The starting design is a 67-residue minibinder whose two helices lie against a helical surface of its target, a ribosomal protein L18e/L15P domain-containing protein from Pentapetalae. All structures and outcomes here are computed predictions, untested by experiment.

Target sequence: MRYVLRVFVSAKHMTAKVVEGNNGREVASASSVEHALRSAFEWGKGCDARAAASVGEVLAMRLKTEAPEVGVGGGVHLNVEKEIKKKSVDNGDKVWTVVNALRKRGIKVFVTDDHS

Starting binder sequence: DFEAFTRLYERTMEILYAEIMRLRRIERETGDEEEAARASRVRKALIRLEIKIHLFYRKVEDAYAAA

Modelled complex:
């Protein structure tokens, strides 16, 4: 089973999801607009990078507890073409911030460039 | 004292993770539906608590960096 990291970035929020590659079933997610994260960023003036890091940290925690076969086990895949290259530079940097937060928390993240 | 706080945080997170995983095992392996439901409720509450503790720790860490 291949698990895929998807990151959705808008002007006002970010959501990171891990889904099964074959059917799109959501395994875990975290969003900057969740109550817990909004409380943590109540003074959040110009702290998108910080919000992205926190989204990644919470996603990692959920992967380790709710889906340890992914979070402790096999890891996740990131499609660079889809998740980085099709975004603006600034939004791509936020995706990398999520990836770095996942890796710091012990989640295996495999980067792939799917041109086929 | 921030170092002591960090050590307490790390120990707390280890204990929470172990208990969450213990309850997950009970939920998956028990044949008793009432036991599984209880384990599920407590496990989910502990996961919410784990996240709140982590975000609180980050807030305290930021306060120390600003001082």
């Amino acid at each position: 089973m291949r698990y895929v990291l998807r990151v959705f970035v808008s002007a006002k929020h970010m959501t990171a999801k891990v889904v099964e590659g074959n059917n799109g079933r959501e395994v875990a997610s975290a969003s900057s607009v969740e109550h817990a994260l909004r409380s943590a960023f109540e003074w959040g003036k110009g702290c998108d990078a910080r919000a992205a890091a926190s989204v990644g940290e919470v996603l990692a925690m959920r992967l380790k507890t709710e889906a340890p076969e992914v979070g402790v086990g096999g890891g996740v895949h990131l499609n660079v073409e889809k998740e980085i290259k099709k975004k603006s530079v600034d939004n791509g940097d936020k995706v990398w911030t999520v990836v770095n937060a996942l890796r710091k928390r012990g989640i295996k993240v495999f980067v792939t460039d799917d041109h086929s | 004292d921030f170092e002591a706080f960090t050590r307490l945080y790390e120990r707390t997170m280890e204990i929470l993770y172990a208990e969450i995983m213990r309850l997950r095992r009970i939920e998956r392996e028990t044949g008793d539906e009432e036991e599984a439901a209880r384990a599920s409720r407590v496990r989910k509450a502990l996961i919410r608590l784990e996240i709140k503790i982590h975000l609180f720790y980050r807030k305290v860490e930021d306060a120390y960096a600003a001082a």

On the binder's second helix, Ile47, Glu50, Ile51 and His54 follow the target helix running from Glu57 to Glu66, while Leu55 sits in a nonpolar patch beside it. Binder Arg43, Arg58 and Asp62 form salt bridges with target Glu66, Glu57 and Arg50, respectively. From the first helix, Tyr17, Ile20, Met21 and Arg24 cover target Lys64, Thr65 and Pro68.

Each round mutates the best binder so far, called the reference, and is compared with it.

## Round 1

The mutation p.Tyr64Glu replaces a second-helix tyrosine that has no lasting contact with the target. Predicted affinity is essentially unchanged, and the reference stays. The glutamate also sits clear of the target, which probably explains the tolerance, although binder Arg58 now rests against target Glu57.

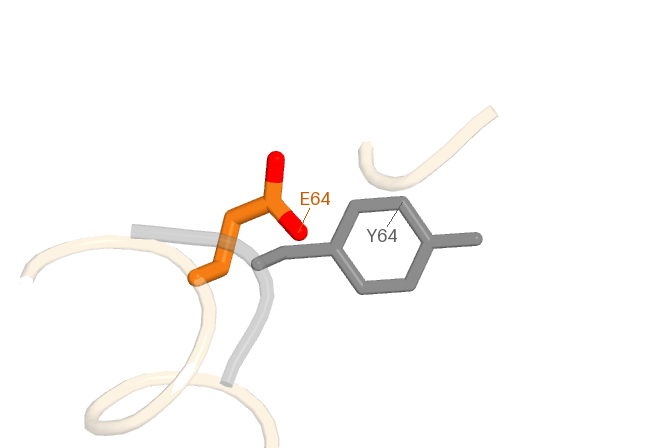
Close-up of p.Tyr64Glu, old side chain gray and new one orange; target residues, otherwise blue, are too distant to appear. Only one of the repeated predictions is pictured each time, with dashes for its possible hydrogen bonds; the text counts only contacts that most of the models share.

## Round 2

In p.Glu50Phe + p.Arg58Glu, the binder gives up a glutamate lying against target Met61 and an arginine paired with target Glu57. The variant is predicted to bind far more weakly. It cannot be placed reliably on the target. A glutamate at 58 might repel target Glu57, but the two mutations' effects are not separated.

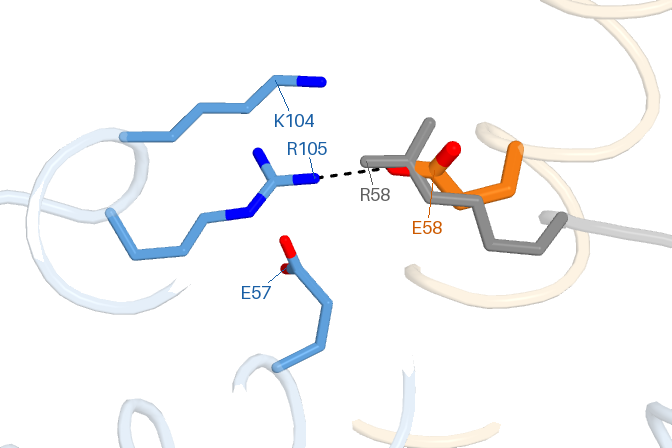
The p.Arg58Glu site with target Glu57, Lys104 and Arg105.

## Round 3

The pair p.Ile20Ala + p.Arg43Met alters an isoleucine touching target Thr65 and the arginine bridging to target Glu66. Predicted affinity is much lower. No dependable binding geometry emerges; the smaller nonpolar surface, the missing charge or both could be responsible.

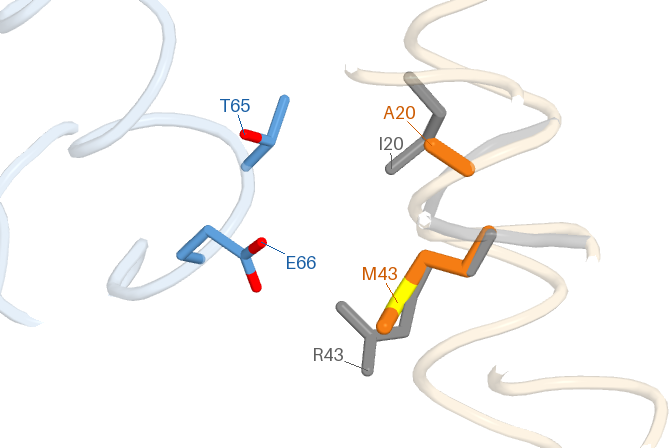
The p.Ile20Ala + p.Arg43Met variant laid onto the reference pose, by target Thr65 and Glu66.

## Round 4

With p.Lys59Glu, the charge is reversed on a second-helix residue that grazes target Ser39. This design is predicted to bind more weakly. The glutamate only just reaches target Arg50, and binder Leu55 loses contact with target Ala40, suggesting that a marginal new contact does not repay disturbed packing nearby.

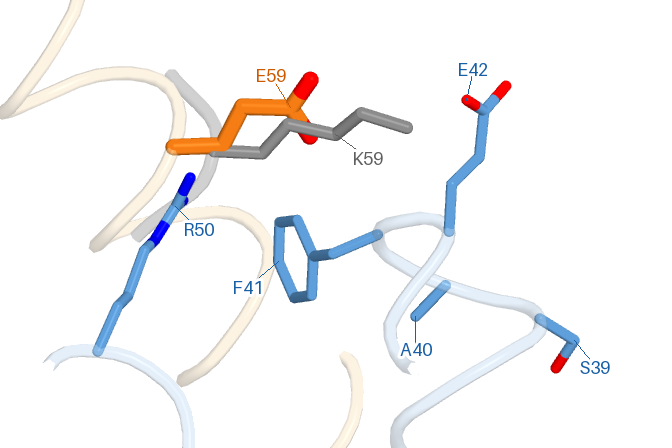
The p.Lys59Glu site with target Ser39, Ala40 and Arg50.

## Round 5

Both helices change in p.Tyr17Ile + p.His54Leu. Binder Tyr17 lies against target Lys64 and Thr65, hydrogen bonding to the Lys64 backbone; binder His54 contacts target Met61 and hydrogen bonds to Glu57. The result is far lower predicted affinity. The complex is too uncertain to read, but neither new side chain can hydrogen bond, which may contribute.

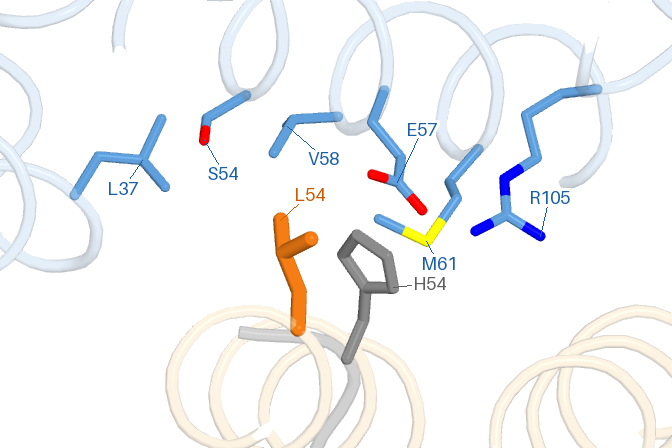
View of p.His54Leu among target Glu57, Val58 and Met61.

## Round 6

The single mutation p.Arg58Gln neutralizes the arginine that pairs with target Glu57 but also lies near the positive target Arg105. The binder is predicted to bind much more weakly, and its placement becomes uncertain. The salt bridge seems to be worth more than any relief from repulsion.

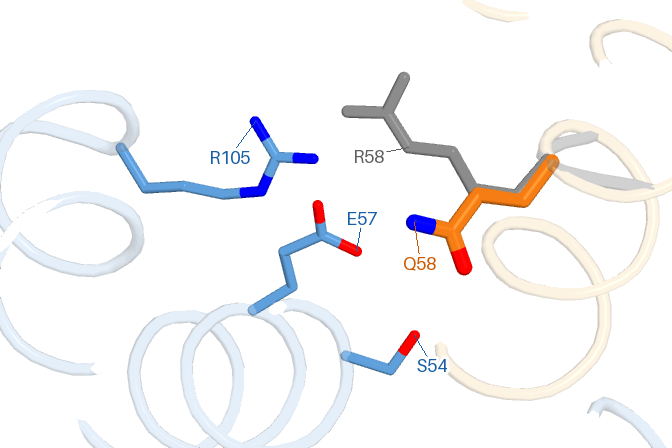
The p.Arg58Gln variant laid onto the reference pose, with target Ser54, Glu57 and Arg105.

## Round 7

In p.Glu50Thr + p.Leu55Val, shorter side chains replace the glutamate on target Met61 and the leucine nestled among target Ala36, Leu37, Ala40 and Val58. Predicted affinity is far lower. There is no trustworthy arrangement to inspect. Valine may fall short of the patch, and both new residues are beta-branched, which tends to suit helices poorly.

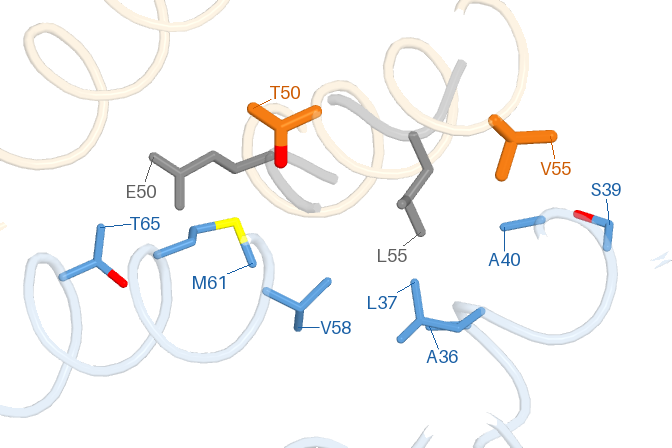
The p.Glu50Thr + p.Leu55Val sites with target Ala36, Leu37, Val58 and Met61.

## Round 8

The pair p.Arg43Lys + p.Leu55Tyr changes the partner of target Glu66 and the leucine in the patch around target Leu37. This variant is predicted to bind far more weakly, with no well-defined docking. Since lysine keeps the charge, crowding by tyrosine is a plausible cause, though it is not isolated.

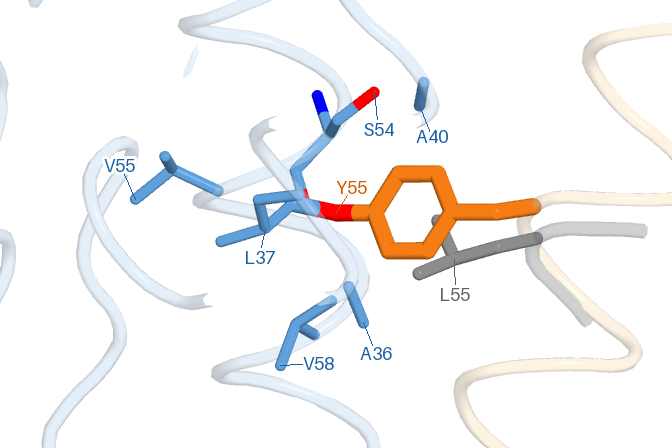
View of p.Leu55Tyr against target Ala36, Leu37, Ala40 and Val58.

## Round 9

One residue on each helix changes in p.Ile15Leu + p.Lys52Asp, and neither original consistently touches the target. Predicted affinity is higher, and both mutations carry forward in the new reference. Binder Leu15 stays off the interface, while Asp52 just brushes target Ala36. These contacts do not explain the gain. Leucine's preference for helices or the more negative charge might help, but neither mutation can be credited alone.

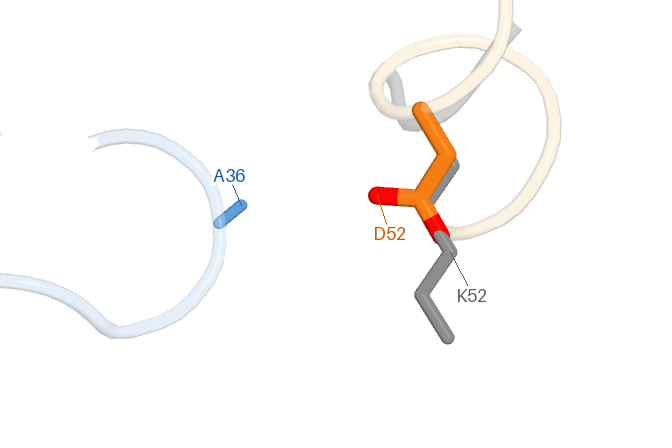
The p.Lys52Asp site beside target Ala36.

## Round 10

The mutation p.Arg58Asn puts a short amide in place of the arginine bridging to target Glu57. The design is predicted to bind more weakly. Asparagine hydrogen bonds to target Glu57 and leans on target Arg50, while binder Leu55 loses target Ala40. A neutral hydrogen bond appears to be an incomplete substitute for the charge pair.

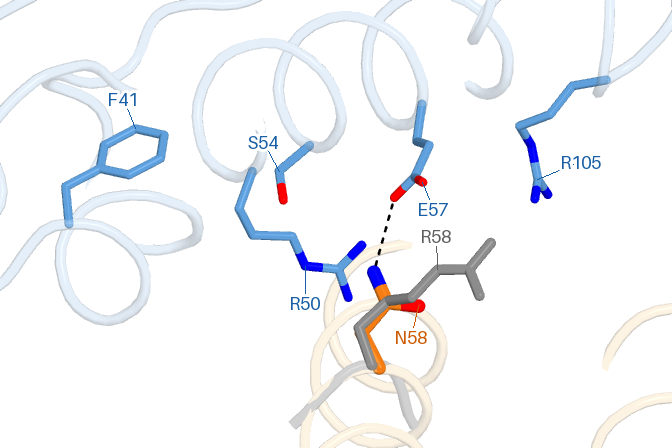
View of p.Arg58Asn with target Arg50, Glu57 and Arg105.

## Round 11

In p.Ile20Arg + p.Lys59Arg, arginines replace the isoleucine on target Thr65 and a lysine that now skims target Ala40. Predicted affinity is much lower, and the binder's position is unresolved. A long, charged side chain at the packed position 20 looks more disruptive than the conservative change at 59, though this is only an inference.

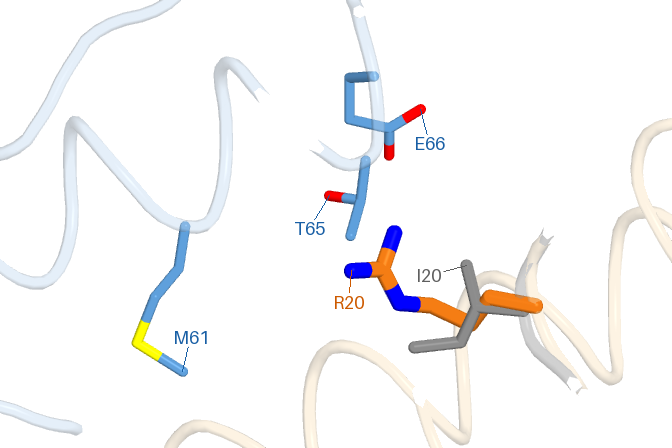
View of p.Ile20Arg laid onto the reference pose, near target Met61, Thr65 and Glu66.

## Round 12

The pair p.Ala4Gly + p.Glu14Arg alters first-helix residues with no persistent target contact. The variant is predicted to bind far more weakly. Binder Gly4 remains clear and Arg14 only grazes target Thr65, so the contacts do not account for the loss. Glycine might loosen the helix, or arginine might be unwelcome near target Lys64.

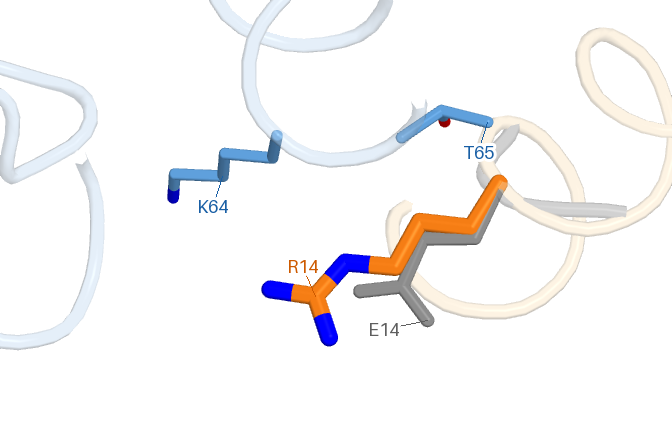
The p.Glu14Arg site by target Lys64 and Thr65, with the old binder laid onto the new pose.

## Round 13

With p.Ile51Tyr + p.Arg58Lys, the changes fall on the isoleucine seated among target Val58, Met61 and Arg62 and on the partner of target Glu57. Far lower predicted affinity follows, without a credible model of the complex. Tyrosine may be too bulky for this central seat, and lysine may not reproduce arginine's reach.

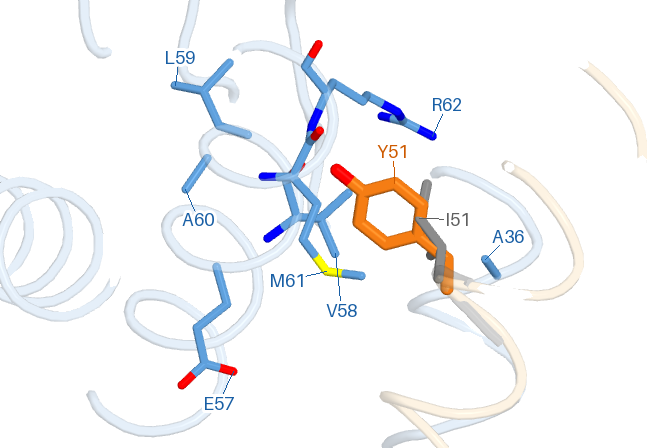
View of p.Ile51Tyr laid onto the reference pose, among target Val58, Met61 and Arg62.

## Round 14

In p.Leu55Lys + p.Arg58Lys, lysines replace the leucine now contacting target Ala36, Leu37, Ala40 and Phe41 and the arginine paired with target Glu57. The binder is predicted to bind much more weakly. Its new contacts cannot be assigned. Burying a charge in the nonpolar patch is probably costly, though the change at 58 may also contribute.

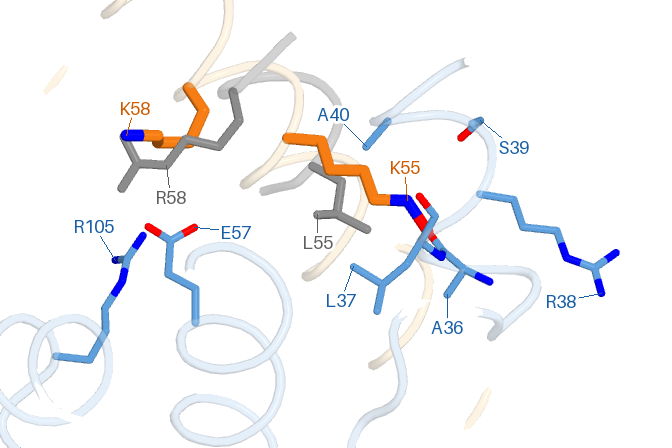
The p.Leu55Lys + p.Arg58Lys sites with target Ala36, Leu37, Ala40 and Glu57.

## Round 15

The mutation p.Arg58Tyr exchanges the arginine between target Glu57 and Arg105 for an aromatic residue. Predicted affinity is far lower, and no reliable placement emerges. As with glutamine and asparagine, loss of the salt bridge is the likely reason.

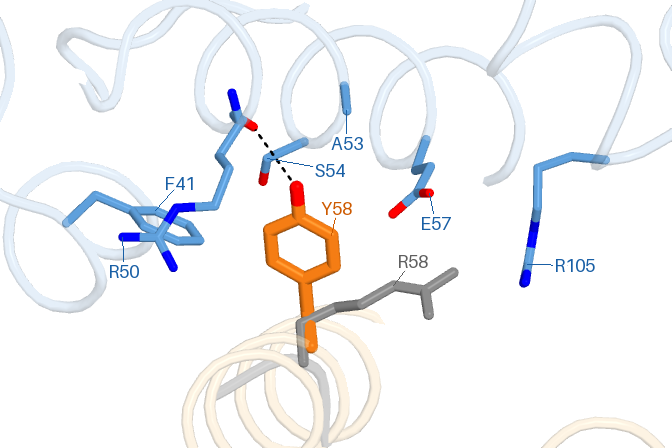
View of p.Arg58Tyr with target Arg50, Glu57 and Arg105.

## Round 16

With p.Glu50Trp, a large aromatic side chain replaces the second-helix glutamate lying against target Met61. This design is predicted to bind more tightly and becomes the reference. Tryptophan covers both Met61 and Thr65 of the target, although binder Tyr17 loses its hydrogen bond to the target Lys64 backbone. The broad ring probably suits this largely nonpolar surface better than a carboxylate does. Phenylalanine here in round 2 came with the loss of binder Arg58, which could have masked any benefit.

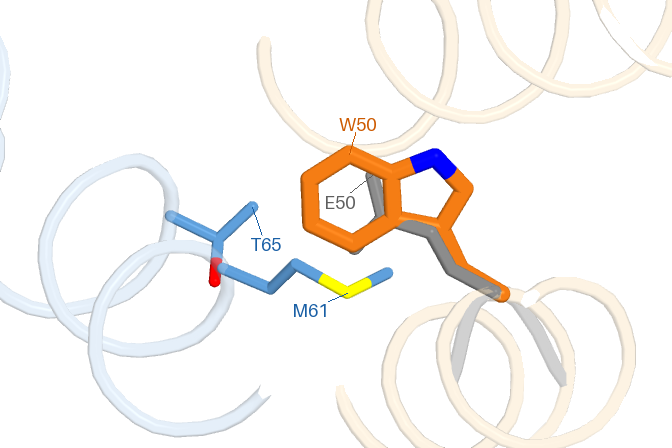
The p.Glu50Trp site with target Met61 and Thr65.

## Round 17

The pair p.Arg43Ala + p.Asp62Pro replaces the residues bridging to target Glu66 and Arg50, at opposite ends of the interface. Predicted affinity is lower. Neither new residue keeps a stable target contact. Binder Met21 and Arg24 also leave target Pro68, with Arg24 instead hydrogen bonding to the target Thr65 backbone. The lost salt bridges may be responsible, and proline could also distort the helix.

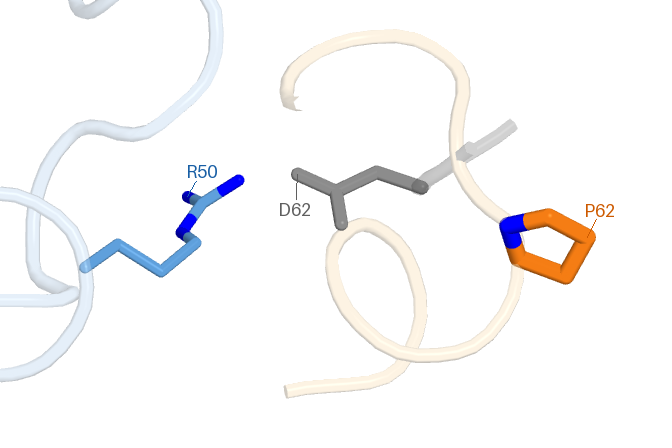
View of p.Asp62Pro beside target Arg50.

## Round 18

In p.Arg24Phe + p.Leu55His, rings replace the arginine resting on target Pro68 and the leucine among target Ala36, Leu37, Ala40 and Val58. The variant is predicted to bind far more weakly, and how it would dock is unclear. Polar histidine may fit the nonpolar patch poorly, but an effect of phenylalanine cannot be excluded.

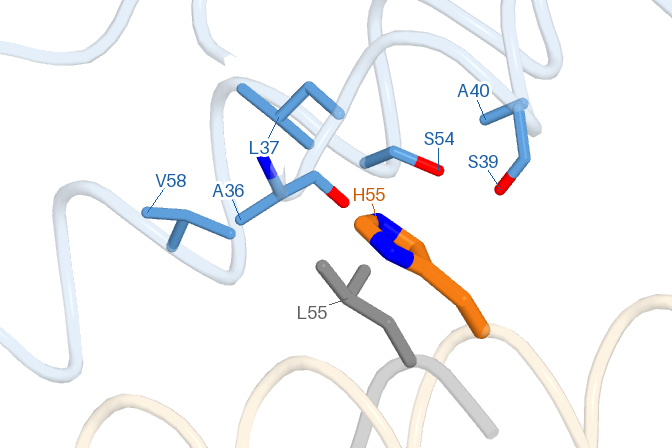
The p.Leu55His site with target Ala36, Leu37, Ala40 and Val58.

## The final design

The best design is the reference from round 16, carrying p.Ile15Leu + p.Glu50Trp + p.Lys52Asp. Its predicted affinity is far higher than the starting design's, and its interface is modelled with confidence.

Final binder sequence: DFEAFTRLYERTMELLYAEIMRLRRIERETGDEEEAARASRVRKALIRLWIDIHLFYRKVEDAYAAA

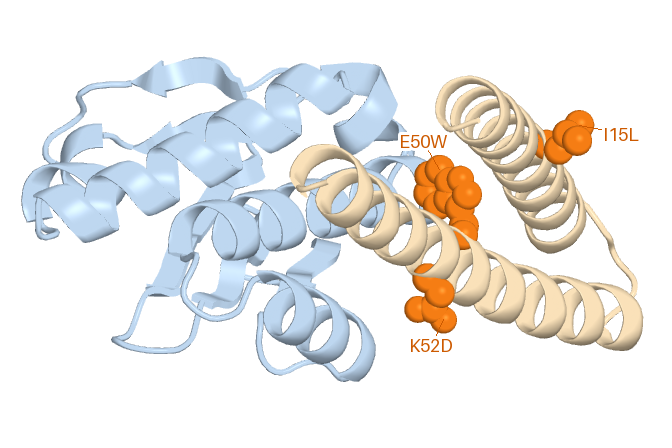
The whole final complex, target pale blue and binder pale orange, with side chains that differ from the start as orange spheres.

## What the target wants

The predictions favor a nonpolar core on the binder's second helix: tryptophan at 50 over target Met61 and Thr65, isoleucines at 47 and 51 along the same target helix, and leucine at 55 in the patch around target Leu37. Binder Tyr17, Ile20, Met21 and Arg24 extend this cover across target Lys64, Thr65 and Pro68. Binder Leu15 and Asp52 are favored as a pair, for unclear reasons.

Among polar contacts, the clearest preference is for binder Arg58 opposite target Glu57, which also hydrogen bonds to binder His54. Binder Arg43 and Asp62 supply matching charges for target Glu66 and Arg50.

The predictions argue against a neutral residue at binder position 58 or glutamate at 59. More tentatively, since these changes came only in pairs, they discourage smaller, aromatic or charged replacements for Leu55, extra bulk at 51, replacing Ile20, and glycine or proline within the helices.